Side-chain changes in a minibinder designed against glutathione peroxidase

The target was a glutathione peroxidase, from a family of enzymes that reduce peroxides. The site consisted mostly of surface loops, together with parts of neighbouring helices, and was approached by a 71-residue minibinder with two helices. All structures and binding effects described here were predicted by computation, and none was measured in a laboratory.

Target sequence: MAIHEHDCRTHRGEPFNLQALKGQVLLIVNVASRCGYTPQLRELERLYGRYRDRGFTVLAFPCNQFARQAPESALDFCAMSSSQYGVTFPIMQKVKVNGSQAHPLFKELKQHAPGVLGTTLIKWNFTKFLVGRDGRVIRRFAPGEGRDVLALALEEALDET

Starting binder sequence: MRHNPPITRKVIPRLKVGIAQLQAKLAALRNGTDDGEGPDEDGTIAEVEQFIPTQKEFLADLRVQLRRLLQ

Here is the predicted structure of the unmutated complex.
């Protein structure tokens, strides 16, 4: 899989070097500022703090496609996430995740981890994709899936060489 | 169990608003009155038609989840 070959940008619009993340486990998440799940940013920061030294990174992409719950710029999202939730993991460019204009990274993630109902569509904010150290898309997590399920899957991914 | 009910209860109303917004967008697209404003300003009739049933299905799933947690 070519997860690391996609052209991604930071919240400032600067090129983000995905190739430099080869060998790390990644959690790639579409995020929103005005969602009931938005406090998960704090939980994601806790996961990042716990596992970053073992080769783990969270990449959070603001997305306004679900009930218009991320209307602000990626710059403003980054400022809010830092000030309100203490986020230190990368906040990325604002993207679409469904439809013909979806970012190519999310098209690939959806294809390789299509969810339980046979559709690849992302259904809501805070859908998460776990990517192994070799770039393999391991699985998708729904926004409401338990923290313990995610942590167990993350530990297994981290233990693979 | 109360671990997830507060979050699920908050999401359901917003998802219903989102579905209503998609329905209004679709009607505007079909009537030629869409002004291209909003978070999905590029949405086509086909894309919106695909999203609506997916969102209704997610709403149904959340309602089932909430019902089970309140038993």
């Amino acid at each position: 899989m070519a997860i690391h070959e996609h052209d991604c940008r930071t919240h400032r619009g600067e090129p983000f070097n995905l190739q430099a993340l080869k060998g790390q486990v990644l959690l790639i998440v579409n995020v929103a500022s005005r969602c009931g799940y938005t406090p998960q940013l704090r939980e994601l920061e806790r996961l990042y703090g716990r596992y970053r030294d073992r080769g783990f990174t969270v990449l959070a992409f603001p997305c306004n496609q679900f009930a218009r719950q991320a209307p602000e710029s990626a710059l403003d999202f980054c400022a809010m996430s830092s000030s309100q939730y203490g986020v230190t993991f990368p906040i990325m460019q604002k993207v679409k995740v469904n439809g013909s204009q979806a970012h190519p990274l999310f098209k690939e993630l959806k294809q390789h981890a299509p969810g339980v109902l046979g559709t690849t569509l992302i259904k809501w904010n805070f859908t998460k994709f776990l990517v192994g150290r070799d770039g393999r898309v391991i699985r998708r997590f729904a926004p409401g899936e338990g923290r313990d399920v995610l942590a167990l899957a993350l530990e297994e991914a981290l233990d693979e060489t | 169990m109360r671990h997830n009910p507060p979050i699920t209860r908050k999401v359901i109303p917003r998802l219903k608003v989102g579905i209503a917004q998609l329905q209004a967008k679709l009607a505007a697209l079909r009537n030629g009155t869409d002004d291209g404003e909003g978070p999905d300003e590029d949405g086509t009739i086909a894309e919106v038609e695909q999203f609506i049933p997916t969102q209704k299905e997610f709403l149904a799933d959340l309602r089932v989840q909430l019902r089970r947690l309140l038993q």

In the starting design, the binder's first helix lay against target G36, Y37, W124 and A67 to Q69. Its connecting loop met target Q65 and K96, and its second helix ran past target G99, S100, L121, K123 and W124. Each variant was made from, and compared with, the best design up to that point, called the template.

Variant 1 carried R14W and F51T; predicted binding was greatly diminished. In the template, binder R14 hydrogen-bonded to the backbone of target A67 and lay against Q69, while binder F51 rested on target L121. The variant could not be placed reliably on the target, so its contacts offered no explanation, and neither change could be blamed alone.

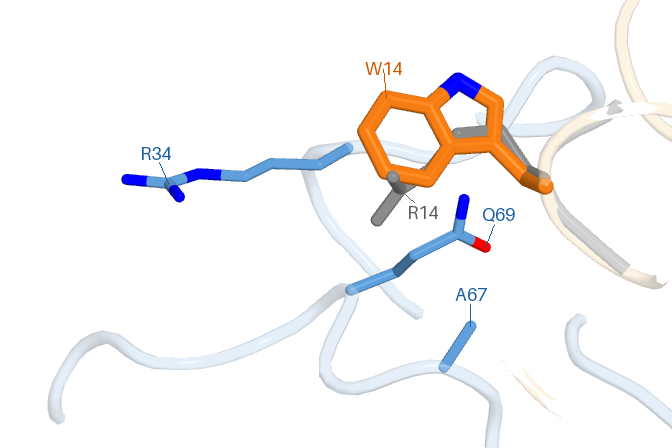
R14W near target R34, A67 and Q69, with the old side chain in gray, the new one in orange and target residues in blue. The close-ups each come from a single predicted structure, whose polar contacts are dashed; the description keeps to bonds found in a majority of the models.

For variant 2, the model suggested that G43Y left affinity much higher than before. The glycine, in the connecting loop, had made no consistent contact, whereas the tyrosine hydrogen-bonded to target Q65. Binder V11 also gained contact with target G36. The long side chain probably bridged a gap, and replacing glycine may have stiffened the loop. This variant became the template.

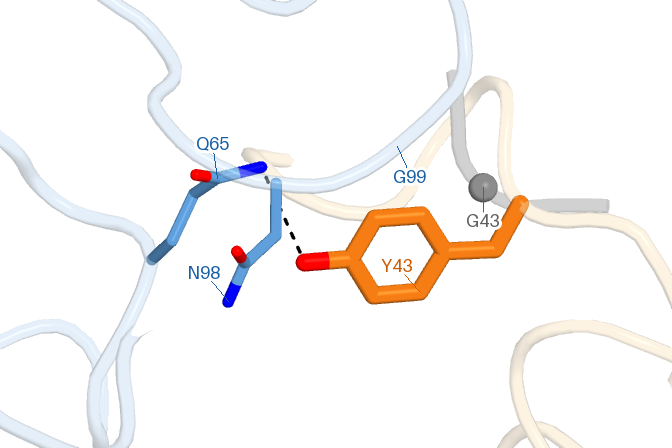
G43Y with target Q65, N98 and G99.

In variant 3, M1R and Q55Y were together predicted to be detrimental to binding. Neither residue at position 1 engaged the target steadily. In the second helix, Y55 lay against target F66 and K123 but lacked the glutamine's hydrogen bond to the K123 backbone, and binder Q21 lost contact with target R68. The bulkier ring may have shifted the fit.

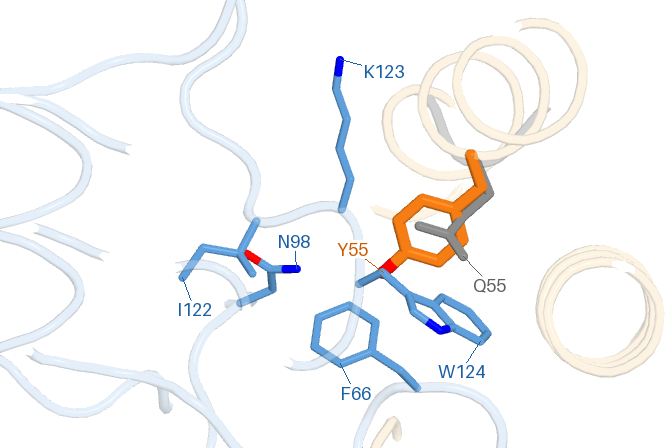
Q55Y among target F66, N98, K123 and W124.

Variant 4 combined E41A and D42L in the connecting loop; modelled binding fell sharply. Position 41 only grazed target K96 before and after. Binder D42, however, had formed a salt bridge with target K96 and touched Q101, and leucine did neither. Loss of that charge pair was the likeliest cause, although the changes were not tested separately.

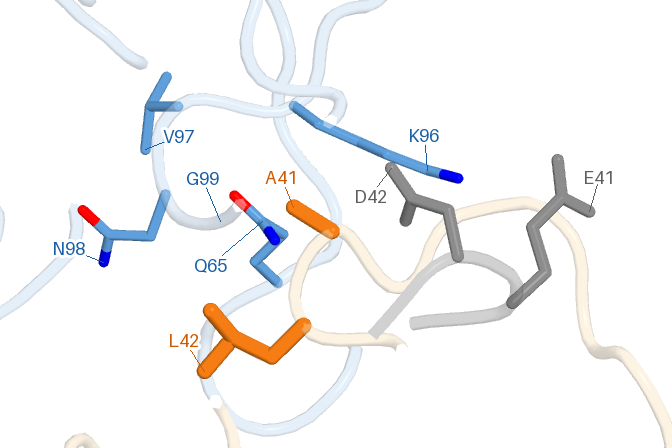
E41A and D42L near target Q65, K96 and N98, with the old binder laid onto the new pose.

According to the model, M1Y with F51N in variant 5 left affinity far lower than before. Position 1 still had no stable partner. In the second helix, F51 had covered target N98 and L121, whereas asparagine reached only L121. A small polar amide is a poor match for leucine, which probably contributed to the decline.

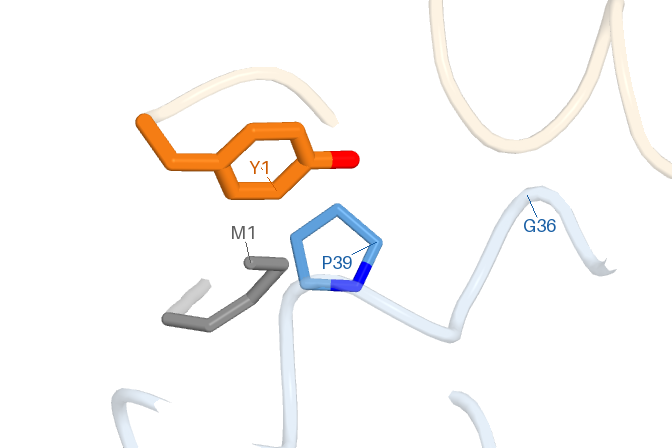
M1Y with target G36 and P39, the old binder superimposed on the new pose.

Applied to the first helix in variant 6, R14E and L15T were predicted to benefit binding. In this template, R14 touched only target Q69. Glutamate kept that contact, reached target C35, and hydrogen-bonded to Q69 and the G36 backbone. T15 lay against target W124, as leucine had. Elsewhere, the binder's P39 backbone gained a hydrogen bond to target K96, while binder Q55 lost its bond to target K123. The new bonds at position 14 plausibly helped, as a carboxylate is a good acceptor for amide groups. Both changes were carried forward.

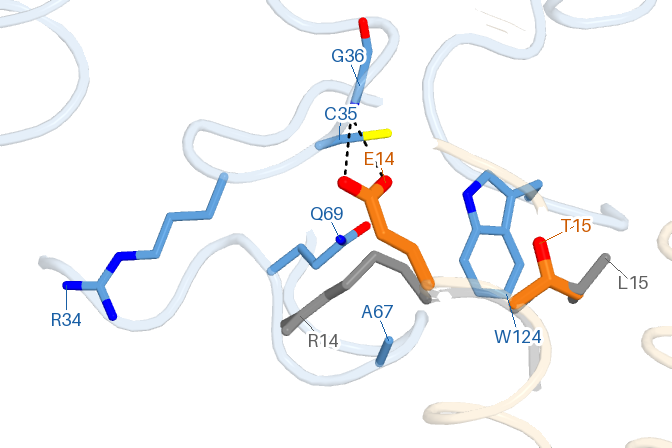
R14E and L15T with target C35, G36, Q69 and W124.

Variant 7 carried M1D alone; computed binding was essentially preserved. The methionine had only brushed target G146, and the aspartate sat near the like charge of target E43. A flexible chain end could presumably accommodate this, and the template was kept.

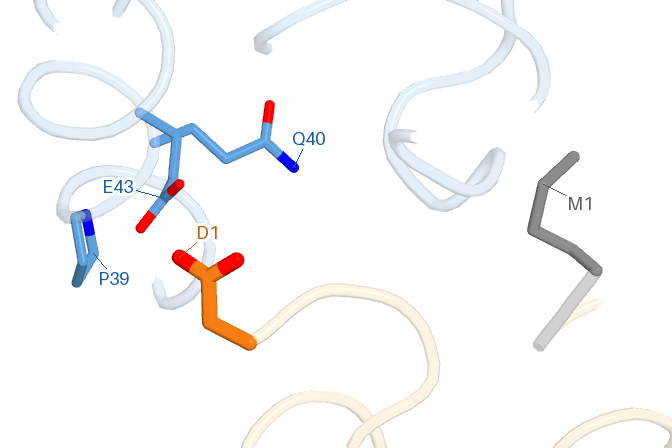
M1D near target P39, Q40 and E43, with the old binder laid onto the new pose.

For variant 8, the model indicated that E14L left affinity much lower than before. Leucine still touched target Q69 but lost the contact with C35 and the hydrogen bonds to G36 and Q69. Renewed contacts of binder V11 and Q55 with target W124 and K123 did not compensate. This single change pointed to a need for hydrogen bonding at position 14.

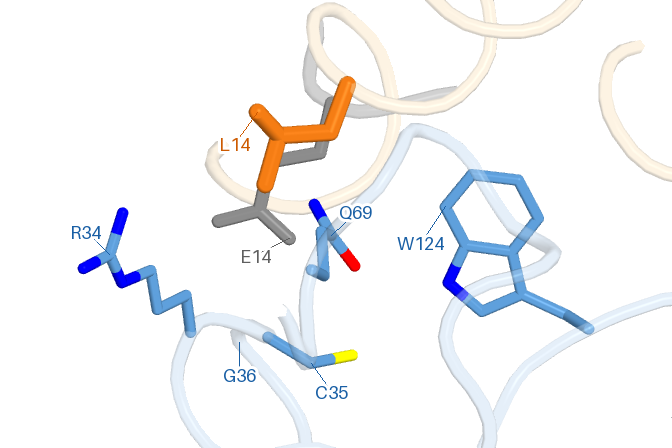
E14L with target C35, G36, Q69 and W124.

In variant 9, V11W and Y43S were expected to be highly detrimental to binding. Binder V11 had fitted against target G36 and Y37, and binder Y43 had bonded to target Q65. No dependable bound structure emerged, so any explanation was tentative: tryptophan may have been too large for the first helix's contact face, serine too short to reach from the loop, or both.

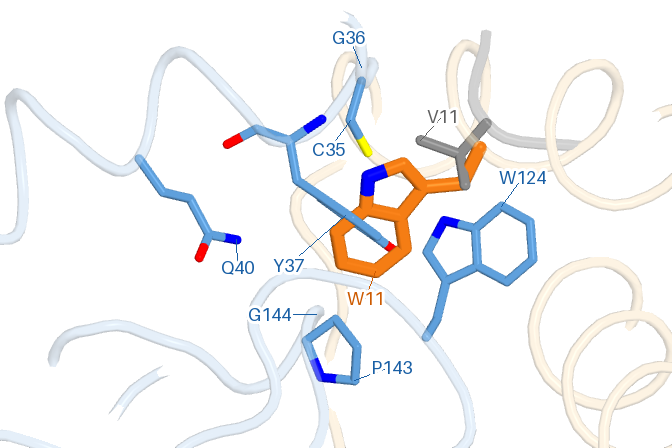
V11W among target G36, Y37, W124 and P143, with the variant laid onto the earlier design's pose.

Variant 10 paired E14Q with T15V; predicted binding was about the same. Glutamine retained the hydrogen bonds to target G36 and Q69, and valine stayed against target W124. Set beside the leucine result, this suggested that position 14 depended more on hydrogen bonding than on negative charge. Neither change was adopted.

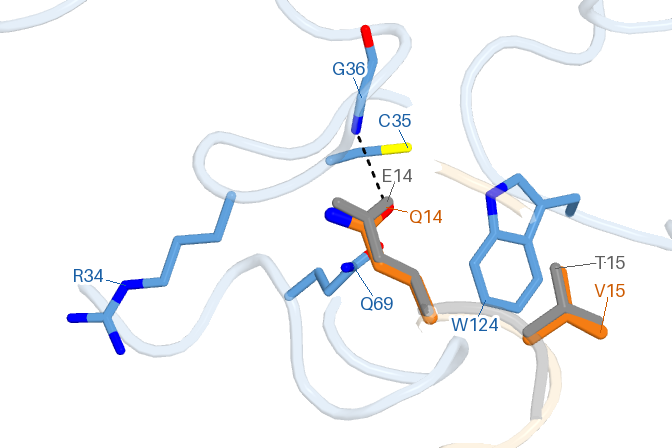
E14Q and T15V with target C35, G36, Q69 and W124.

The model suggested that M1D and H3A, in variant 11, left affinity roughly where it was. Binder D1 now lay against the similarly charged target D148, while position 3 skimmed target G144 as either histidine or alanine. The histidine ring appeared to contribute little, and the template stood.

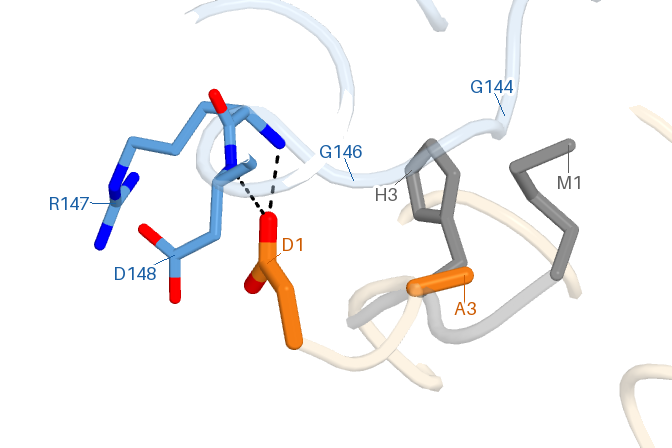
M1D and H3A near target G144, G146 and D148, the old binder superimposed on the new pose.

In variant 12, M1D and I7T were predicted to be neutral for binding. Binder D1 made only glancing contact with target R147. In the first helix, threonine rested on target Y37 as isoleucine had, perhaps because both side chains branch close to the backbone. The changes were not retained.

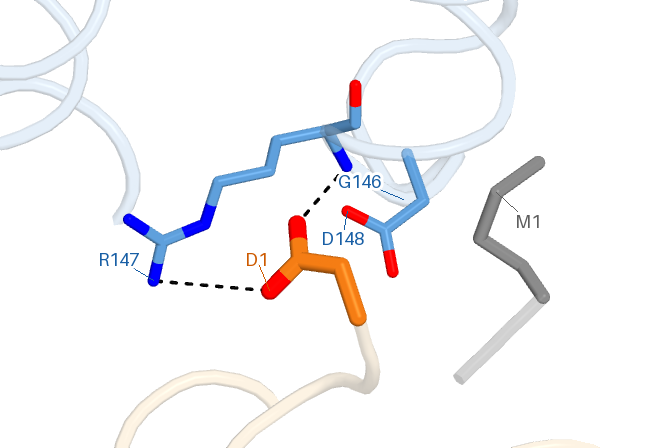
M1D near target G146, R147 and D148, with the old binder laid onto the new pose.

Variant 13 carried T15V and T54A; modelled binding was little altered. Valine again met target W124. In the second helix, alanine kept the threonine's contact with target L121 but not K123, which also lost its salt bridge to binder D61. Binder M1 meanwhile settled against target Q40, E43 and L44, possibly offsetting those losses. The template remained the same.

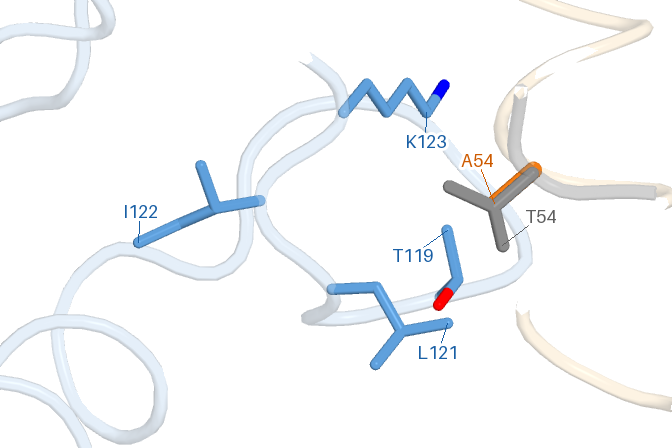
T54A with target T119, L121, I122 and K123.

For variant 14, the model suggested that R2F and H3A left affinity higher than before. In the binder's N-terminal tail, R2 had lacked a stable partner. Phenylalanine nestled among target Q40, E43, L44, K128, R147 and L150, and its backbone hydrogen-bonded to Q40. Binder A3 closed against target G144, whose backbone also gained a hydrogen bond with the binder's own Q65. Because H3A had been neutral alongside M1D, the phenylalanine probably supplied most of the gain, its ring suiting the leucines and the nonpolar stems of the charged side chains. Both changes entered the template.

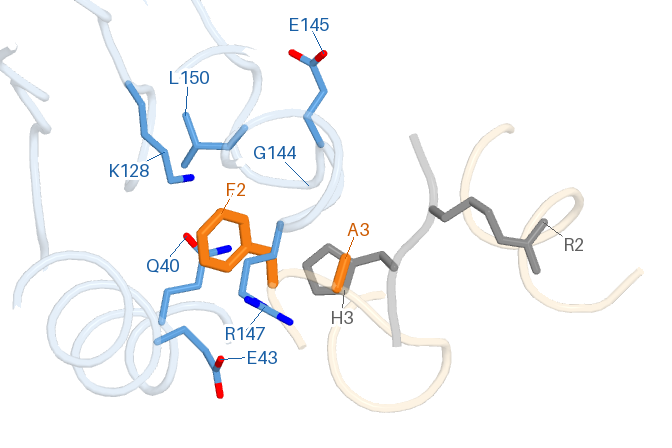
R2F and H3A among target Q40, E43, G144, R147 and L150, with the old binder laid onto the new pose.

Applied to this template in variant 15, M1D was predicted to have little effect on binding. Methionine and aspartate each only grazed target E43, and an added contact between binder F2 and target G146 brought no evident benefit. The change was not kept.

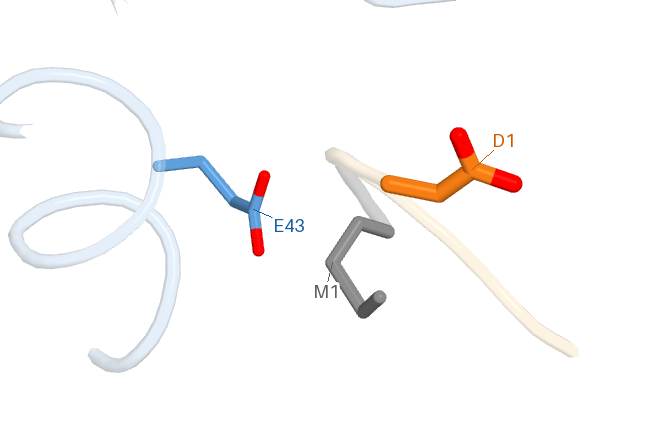
M1D beside target E43.

Variant 16 carried Q55D; computed binding was preserved. Aspartate lay against target W124 as glutamine had, and in this template position 55 had no hydrogen bond to target K123 to lose. Binder F51 and F58 gained contacts with target G99 and Y37, respectively, while binder V11 parted from target W124. The template was retained.

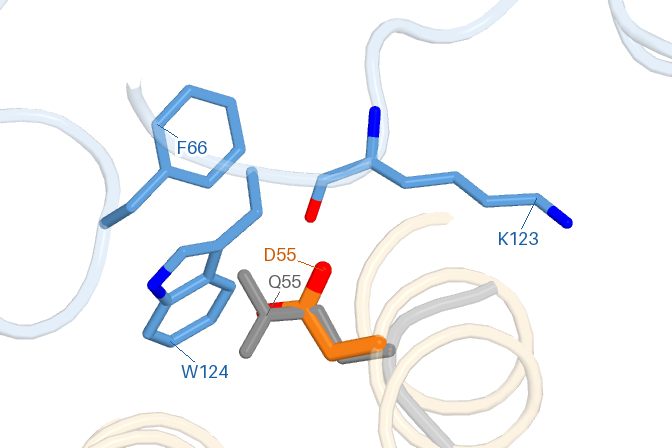
Q55D with target F66, K123 and W124.

The best design overall was variant 14, which differed from the start by R2F, H3A, R14E, L15T and G43Y. It was predicted to bind far better than the starting design, and its interface was modelled with confidence.

Final binder sequence: MFANPPITRKVIPETKVGIAQLQAKLAALRNGTDDGEGPDEDYTIAEVEQFIPTQKEFLADLRVQLRRLLQ

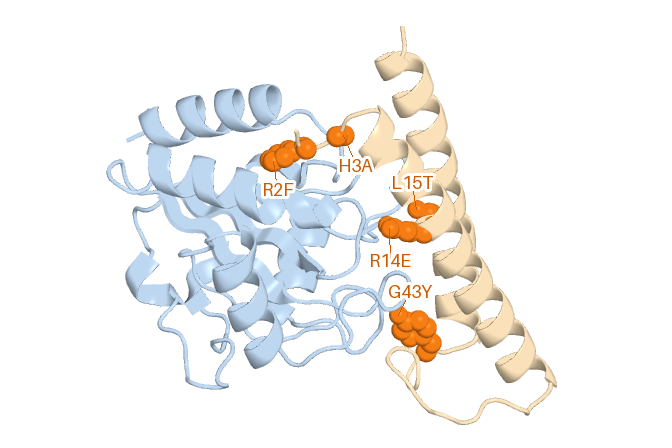
The final complex, with the target in pale blue, the binder in pale orange and side chains that differ from the start as orange spheres.

Taken together, the predictions favored a binder with polar anchors around a nonpolar centre. Binder position 14 called for a hydrogen-bonding side chain, glutamate or glutamine, facing target G36 and Q69. The connecting loop did best with tyrosine at 43 reaching target Q65 and aspartate at 42 paired with target K96. Phenylalanine was favored at position 2, beside target L44 and L150, and at 51, over target L121, while compact V11 fitted against target G36, Y37 and W124. The evidence for positions 2, 11, 42 and 51 came from paired changes and was less direct. Binder F58 on target W124, and the salt bridges from binder E57 and D61 to target K123, also formed part of the interface but were never varied.

The predictions disfavored leucine at 14, along with variants that removed the loop's charges at 41 and 42, put a small polar residue at 51, or placed a large aromatic ring at 11 or 55. Aspartate at 1 or 55, threonine at 7, valine at 15 and alanine at 54 appeared to be tolerated, without any predicted gain.